# Reading the interface of a minibinder for a P-II nitrogen regulator

The target is a bacterial protein of the P-II family, whose members help regulate nitrogen metabolism. The binder is a helical miniprotein of 94 residues.

Target sequence: MKMIKVYLNVGIDEEFLRLLKSLGVDEYIKIPKAVGKLKGLEPMEDTHIWPGYFVIYEIPSDEKKVKKLVKSIREFADKYRDEGVCIIIQDIECVEERR

Starting binder: GKKKLDKPTRRWIRVLKHITKTKAEAEKYEKDLEKAVKEGVLTNPEIVQAMRDMLREVMKLDDADEKKRDELFEKYMKKIEALAKAEEERLRNQ

The site centres on a target loop running from Glu42 to Tyr53, which offers acidic side chains, exposed backbone and the rings of His48, Trp50 and Pro51. Nearby lie Asn9 to Gly11 and the acids Glu15, Asp82 and Glu83. The binder meets this surface mainly with its first two helices.

Every structure and outcome here is a model's prediction, unverified by measurement. Each mutant is compared with the parent sequence, meaning the best design so far.

## The target's 42–53 loop

Is the D32E mutant predicted to bind worse than the parent sequence? Yes, worse. The binder's Asp32, on helix 2, rests against the target's His48. Glutamate keeps the charge and adds a methylene, yet the model cannot place this mutant reliably, so the cause is unclear.

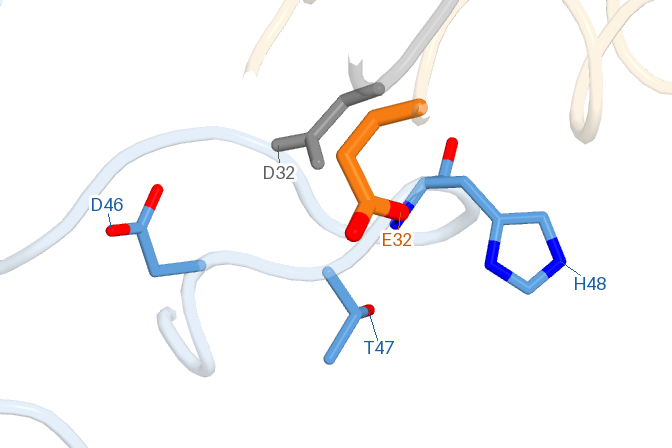
D32E beside the target's Asp46, Thr47 and His48, with the old side chain in gray, the new one in orange and target residues in blue. In every panel, a dashed line is a polar contact in that particular model; the text counts only contacts that most of the models share.

Imagine a binder that differs only by W12F/I19N/D32E. How would its predicted affinity compare? It would be far lower. On helix 1, Trp12 lies against the target's His48 and Pro51 and hydrogen-bonds to the His48 backbone, while Ile19 touches the target's Val10. Phenylalanine lacks the indole NH, and asparagine makes a greasy contact polar. Either could add to the cost of D32E, but no dependable complex emerges to show it.

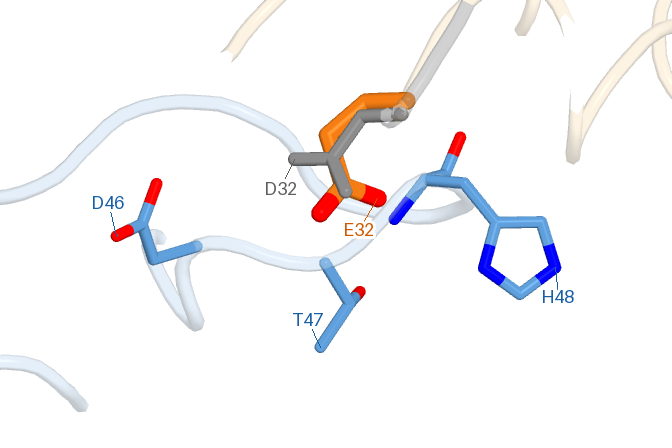
The D32E substitution of this mutant, near the target's Asp46, Thr47 and His48.

Which way does R11I/K28P/K35L move predicted binding? Downward. The binder's Arg11, on helix 1, pairs with Glu42, hydrogen-bonds to the backbone of Pro43 and Pro51, and leans on Trp50. On helix 2, Lys28 binds Asp46 and Lys35 touches His48. The replacements offer no charges or side-chain hydrogen bonds, and proline may bend the helix, though the mutant's placement is too uncertain to single out a cause.

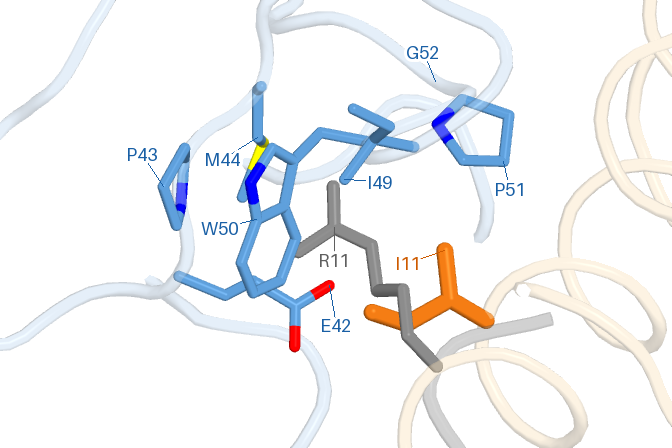
R11I among the target's Glu42, Pro43, Met44, Trp50 and Pro51.

Would K7R/K28R/E39Y be worth keeping? No, predicted binding falls sharply. The binder's Lys7 only grazes Glu42, and Lys28 pairs with Asp46; arginine preserves both charges. Tyrosine removes the carboxylate of Glu39, which hydrogen-bonds to the target's His48 from helix 2. That is the largest chemical change, but without a trustworthy complex it is only a suspect.

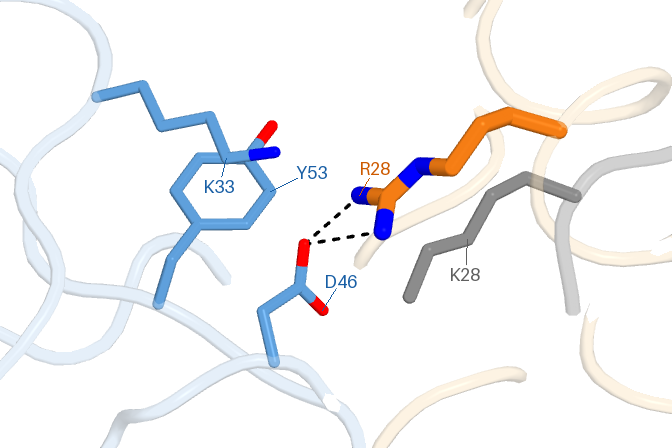
K28R with the target's Lys33, Asp46 and Tyr53.

Could you say whether Y29R is a favourable change? Yes, it is predicted to be strongly favourable, and it becomes the parent sequence. The binder's Tyr29, on helix 2, hydrogen-bonds to Asp46 and touches Pro51. Arg29 instead makes a salt bridge to Asp46, while the binder's Lys28 lets go of that residue. Position 29 appears to be a better place from which to meet this acid with a positive charge. Helix 1 may contribute too, as Pro8 gains contact with Trp50, Arg11 with Met44 and Arg14 with the Gly11 backbone.

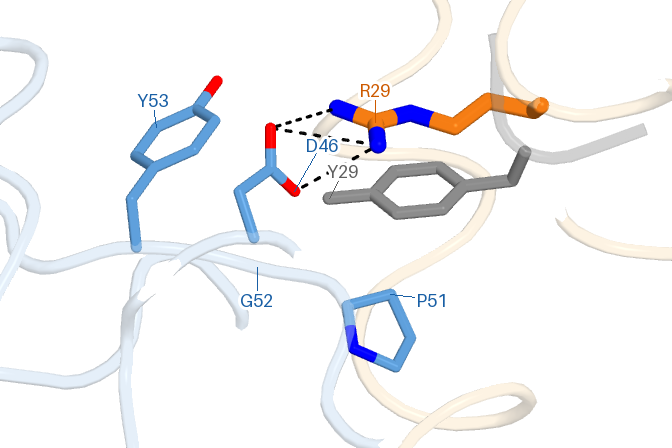
Y29R beside the target's Asp46, Pro51, Gly52 and Tyr53.

## The binder's third and fourth helices

Is M59R/L72V/E81K predicted to bind worse than the parent sequence? Yes, worse. The binder's Met59 is on helix 3, and Leu72 and Glu81 are on helix 4. None holds a lasting contact with the target before or after, so the contacts do not explain the decline. An effect on the binder's fold or overall charge is possible.

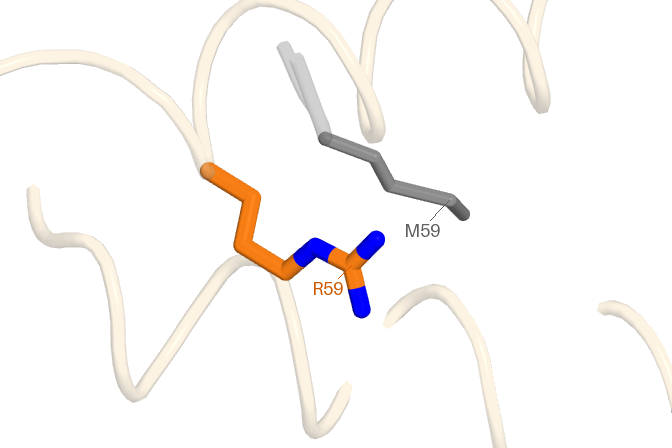
M59R, with no target residue close enough to be drawn.

## Around the target's Asn9, Asp46 and Glu83

Suppose the binder carries V15N/V41Y/L72V. How does its modelled affinity compare? It is higher, and all three substitutions pass into the parent sequence. The binder's Val15, on helix 1, sits against Val10 and Pro51, whereas Asn15 hydrogen-bonds to Asn9 and the Pro51 backbone. Arg11 also gains a bond to the Trp50 backbone. In the loop after helix 2, Tyr41 touches Ile49 as valine did, and Val72 stays away from the target. An amide that satisfies nearby polar groups is a plausible source of the gain, though this mutant does not isolate it.

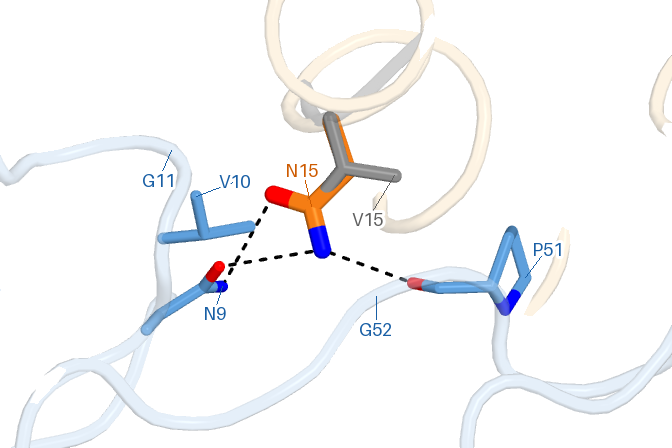
V15N among the target's Asn9, Val10, Gly11, Pro51 and Gly52.

In which direction does R14W/D32E/K35R shift predicted binding? Steeply downward. In the current parent sequence, Arg14 on helix 1 forms salt bridges with Glu15 and Glu83 and a hydrogen bond to the Gly11 backbone. Tryptophan merely rests on Asp82 and Glu83, and the binder's Arg11 loses its bond to Pro51. Glu32 and Arg35 both still touch His48. Covering acids with a neutral ring probably costs something, although D32E was also unfavourable alone.

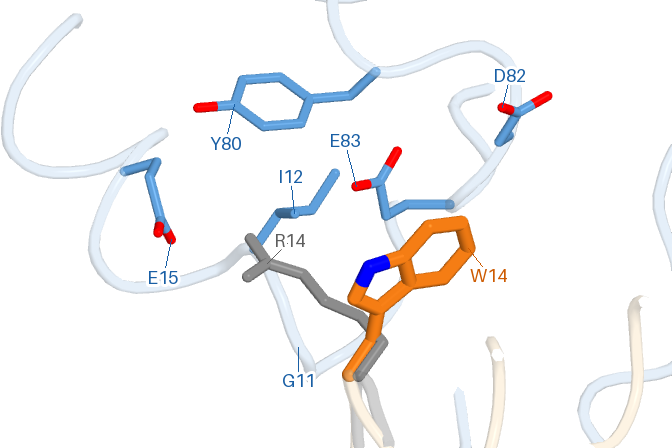
R14W near the target's Gly11, Glu15, Asp82 and Glu83.

Is K28R by itself worth adopting? Not especially: predicted binding hardly changes, and Lys28 stays. The lysine now only brushes the target's Asp46, while arginine makes a salt bridge to it and a hydrogen bond to its backbone. With the binder's Arg29 already serving that acid, another partner may add little.

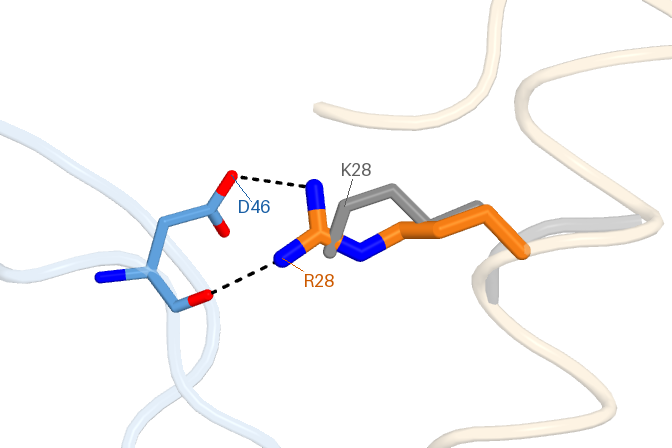
K28R beside the target's Asp46.

Is R11M/R29Y/Y41W a favourable change? No, the model finds it unfavourable. Met11 keeps contact with the target's Met44 and Trp50 but cannot make arginine's bonds to the Pro43, Trp50 and Pro51 backbone. Tyr29 returns to a neutral hydrogen bond with Asp46, and Lys28 resumes its salt bridge there. Trp41 still touches Ile49. Undoing Y29R probably contributes, and the lost backbone bonds may as well.

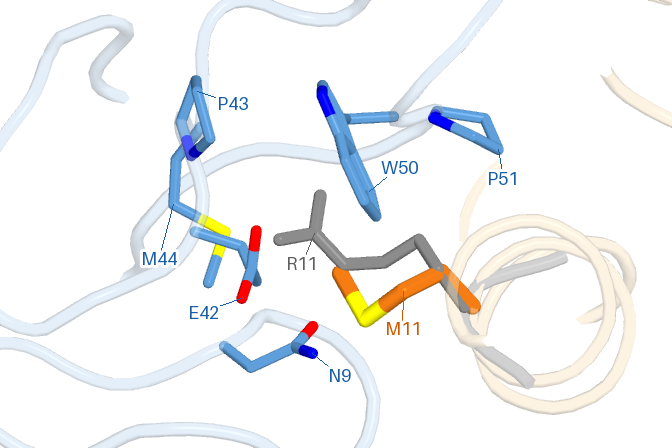
R11M among the target's Glu42, Pro43, Met44, Trp50 and Pro51.

## Beside the target's His48

Does A36G weaken predicted binding? No, the two designs are comparable, and Ala36 is retained. Its methyl group, on helix 2, touches the target's His48, which glycine scarcely reaches. The binder's Pro8 meanwhile picks up a contact with Ile49. The methyl seems dispensable, perhaps because several other binder side chains surround the histidine.

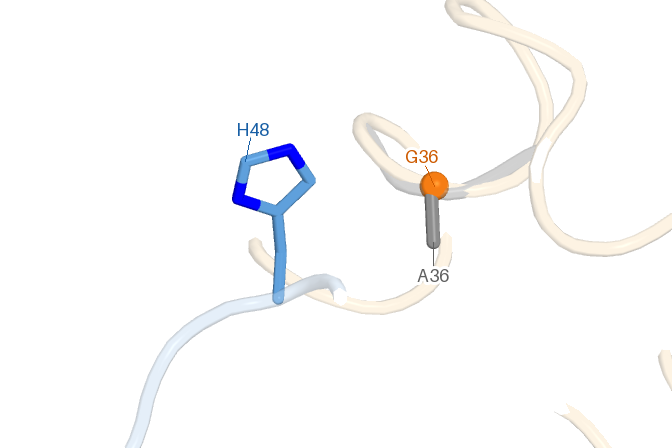
A36G next to the target's His48.

## Along the binder's first helix

Picture a mutant differing only by N15D. How would its computed affinity compare? It would be much lower. Asp15 keeps the hydrogen bond to the target's Asn9 but loses the one to the Pro51 backbone. Asparagine's NH2 can donate to that carbonyl, whereas a carboxylate cannot, and it brings negative charge to an already acidic site.

The neighbours rearrange too. The binder's Arg11 and Arg14 gain salt bridges to Glu42, while Arg10 loses Asp82 and Pro8 loses Trp50. Since the two side chains have nearly the same shape, the donor and the charge are the likely explanation.

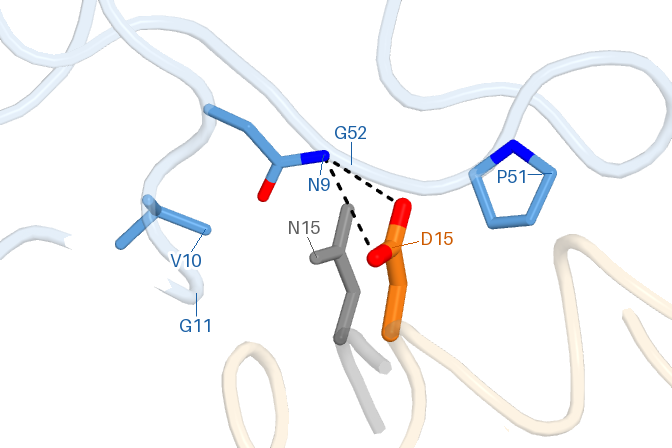
N15D among the target's Asn9, Val10, Gly11, Pro51 and Gly52.

Which way does R10P take predicted binding? Far downward. The binder's Arg10 forms a salt bridge with the target's Asp82. Proline removes that charge and may distort helix 1, just before Arg11 and Trp12. The model finds no convincing arrangement for the complex, so the two effects cannot be separated.

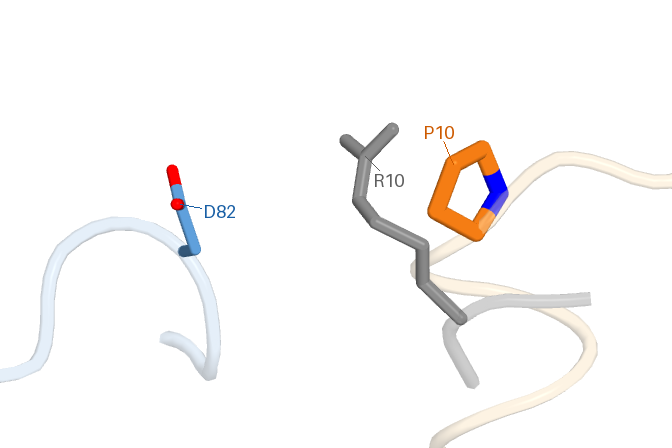
R10P near the target's Asp82.

Would P8E/R14L/A36E be worth keeping? No, modelled binding declines greatly. Glu8 gives up proline's contact with the target's Trp50. Leu14 touches Gly11 and Glu83 without arginine's salt bridges, and Glu36 still lies against His48. The binder's Arg11 and Trp12 lose their backbone bonds to Trp50 and His48, respectively, although some contacts appear elsewhere. Adding acids while removing an arginine probably suits this negative surface poorly.

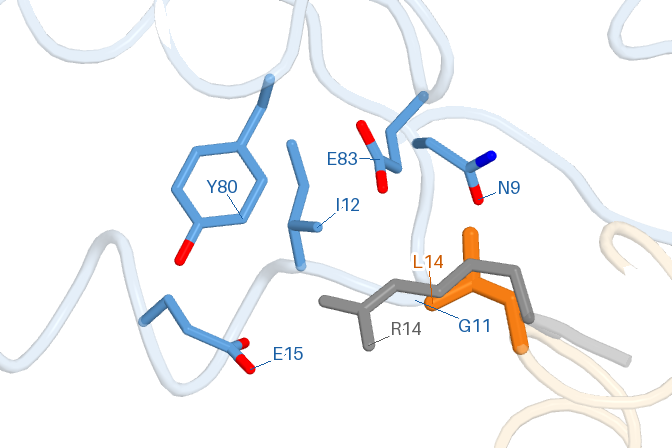
R14L near the target's Gly11, Glu15 and Glu83.

Does R11Q/I19L/K35E favour binding? No, it is predicted to be very unfavourable. Gln11 keeps the bond to the Pro51 backbone and adds one to Asn9, but loses those to Pro43 and Trp50, along with the Met44 contact. Leu19 covers Pro51, Gly52 and Tyr53 as isoleucine does, and Glu35 remains against His48. Glutamine's shorter reach and the overall loss of positive charge are plausible causes, though neither is tested alone.

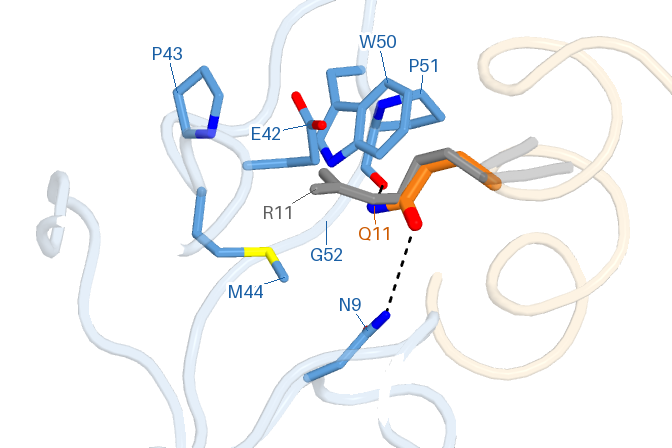
R11Q among the target's Asn9, Pro43, Met44, Trp50 and Pro51.

## The loop facing the target's Ile49

Is Y41K expected to bind worse than the parent sequence? No, they are comparable, and Tyr41 stays. Lysine touches the target's Ile49 as tyrosine does, presumably through its aliphatic stem, and the binder's Pro8 also reaches Ile49. An aromatic ring seems unnecessary here, which makes V15N the likelier source of the earlier joint gain.

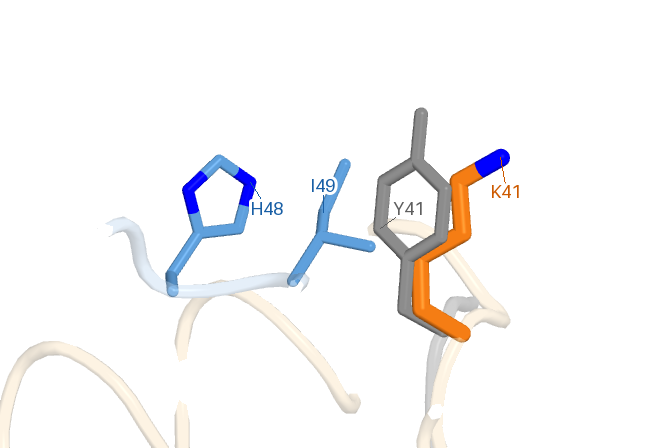
Y41K beside the target's His48 and Ile49.

## What this target wants

The best design carries V15N/Y29R/V41Y/L72V. It is predicted to bind far better than the starting binder, and its interface is modelled with confidence.

Final binder: GKKKLDKPTRRWIRNLKHITKTKAEAEKREKDLEKAVKEGYLTNPEIVQAMRDMLREVMKLDDADEKKRDEVFEKYMKKIEALAKAEEERLRNQ

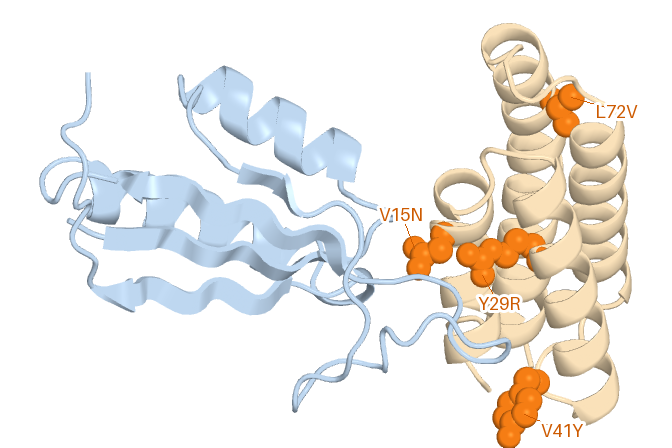
The final complex, with the target in pale blue, the binder in pale orange and the side chains that differ from the start as orange spheres.

The predictions favor positive charges placed against the target's acids, together with hydrogen-bond donors for its exposed backbone. The clearest cases are arginine at binder position 29, facing Asp46, and asparagine at 15, linking Asn9 and Pro51. They also favor keeping Arg10 for Asp82, Arg11 for the backbone of Pro43, Trp50 and Pro51, and Arg14 for Glu15 and Glu83, although Arg11 and Arg14 were only replaced in combinations.

Around these, the favored design keeps Trp12, Asp32, Lys35 and Glu39 against the target's His48, and hydrophobic Ile19 over Pro51 to Tyr53. The binder has some latitude elsewhere, tolerating arginine at 28, glycine at 36 and lysine at 41.

The predictions argue against aspartate at 15, proline at 10, glutamate at 32, and combinations that strip arginines from helix 1. They also give little reason to add another partner for Asp46 once Arg29 is in place.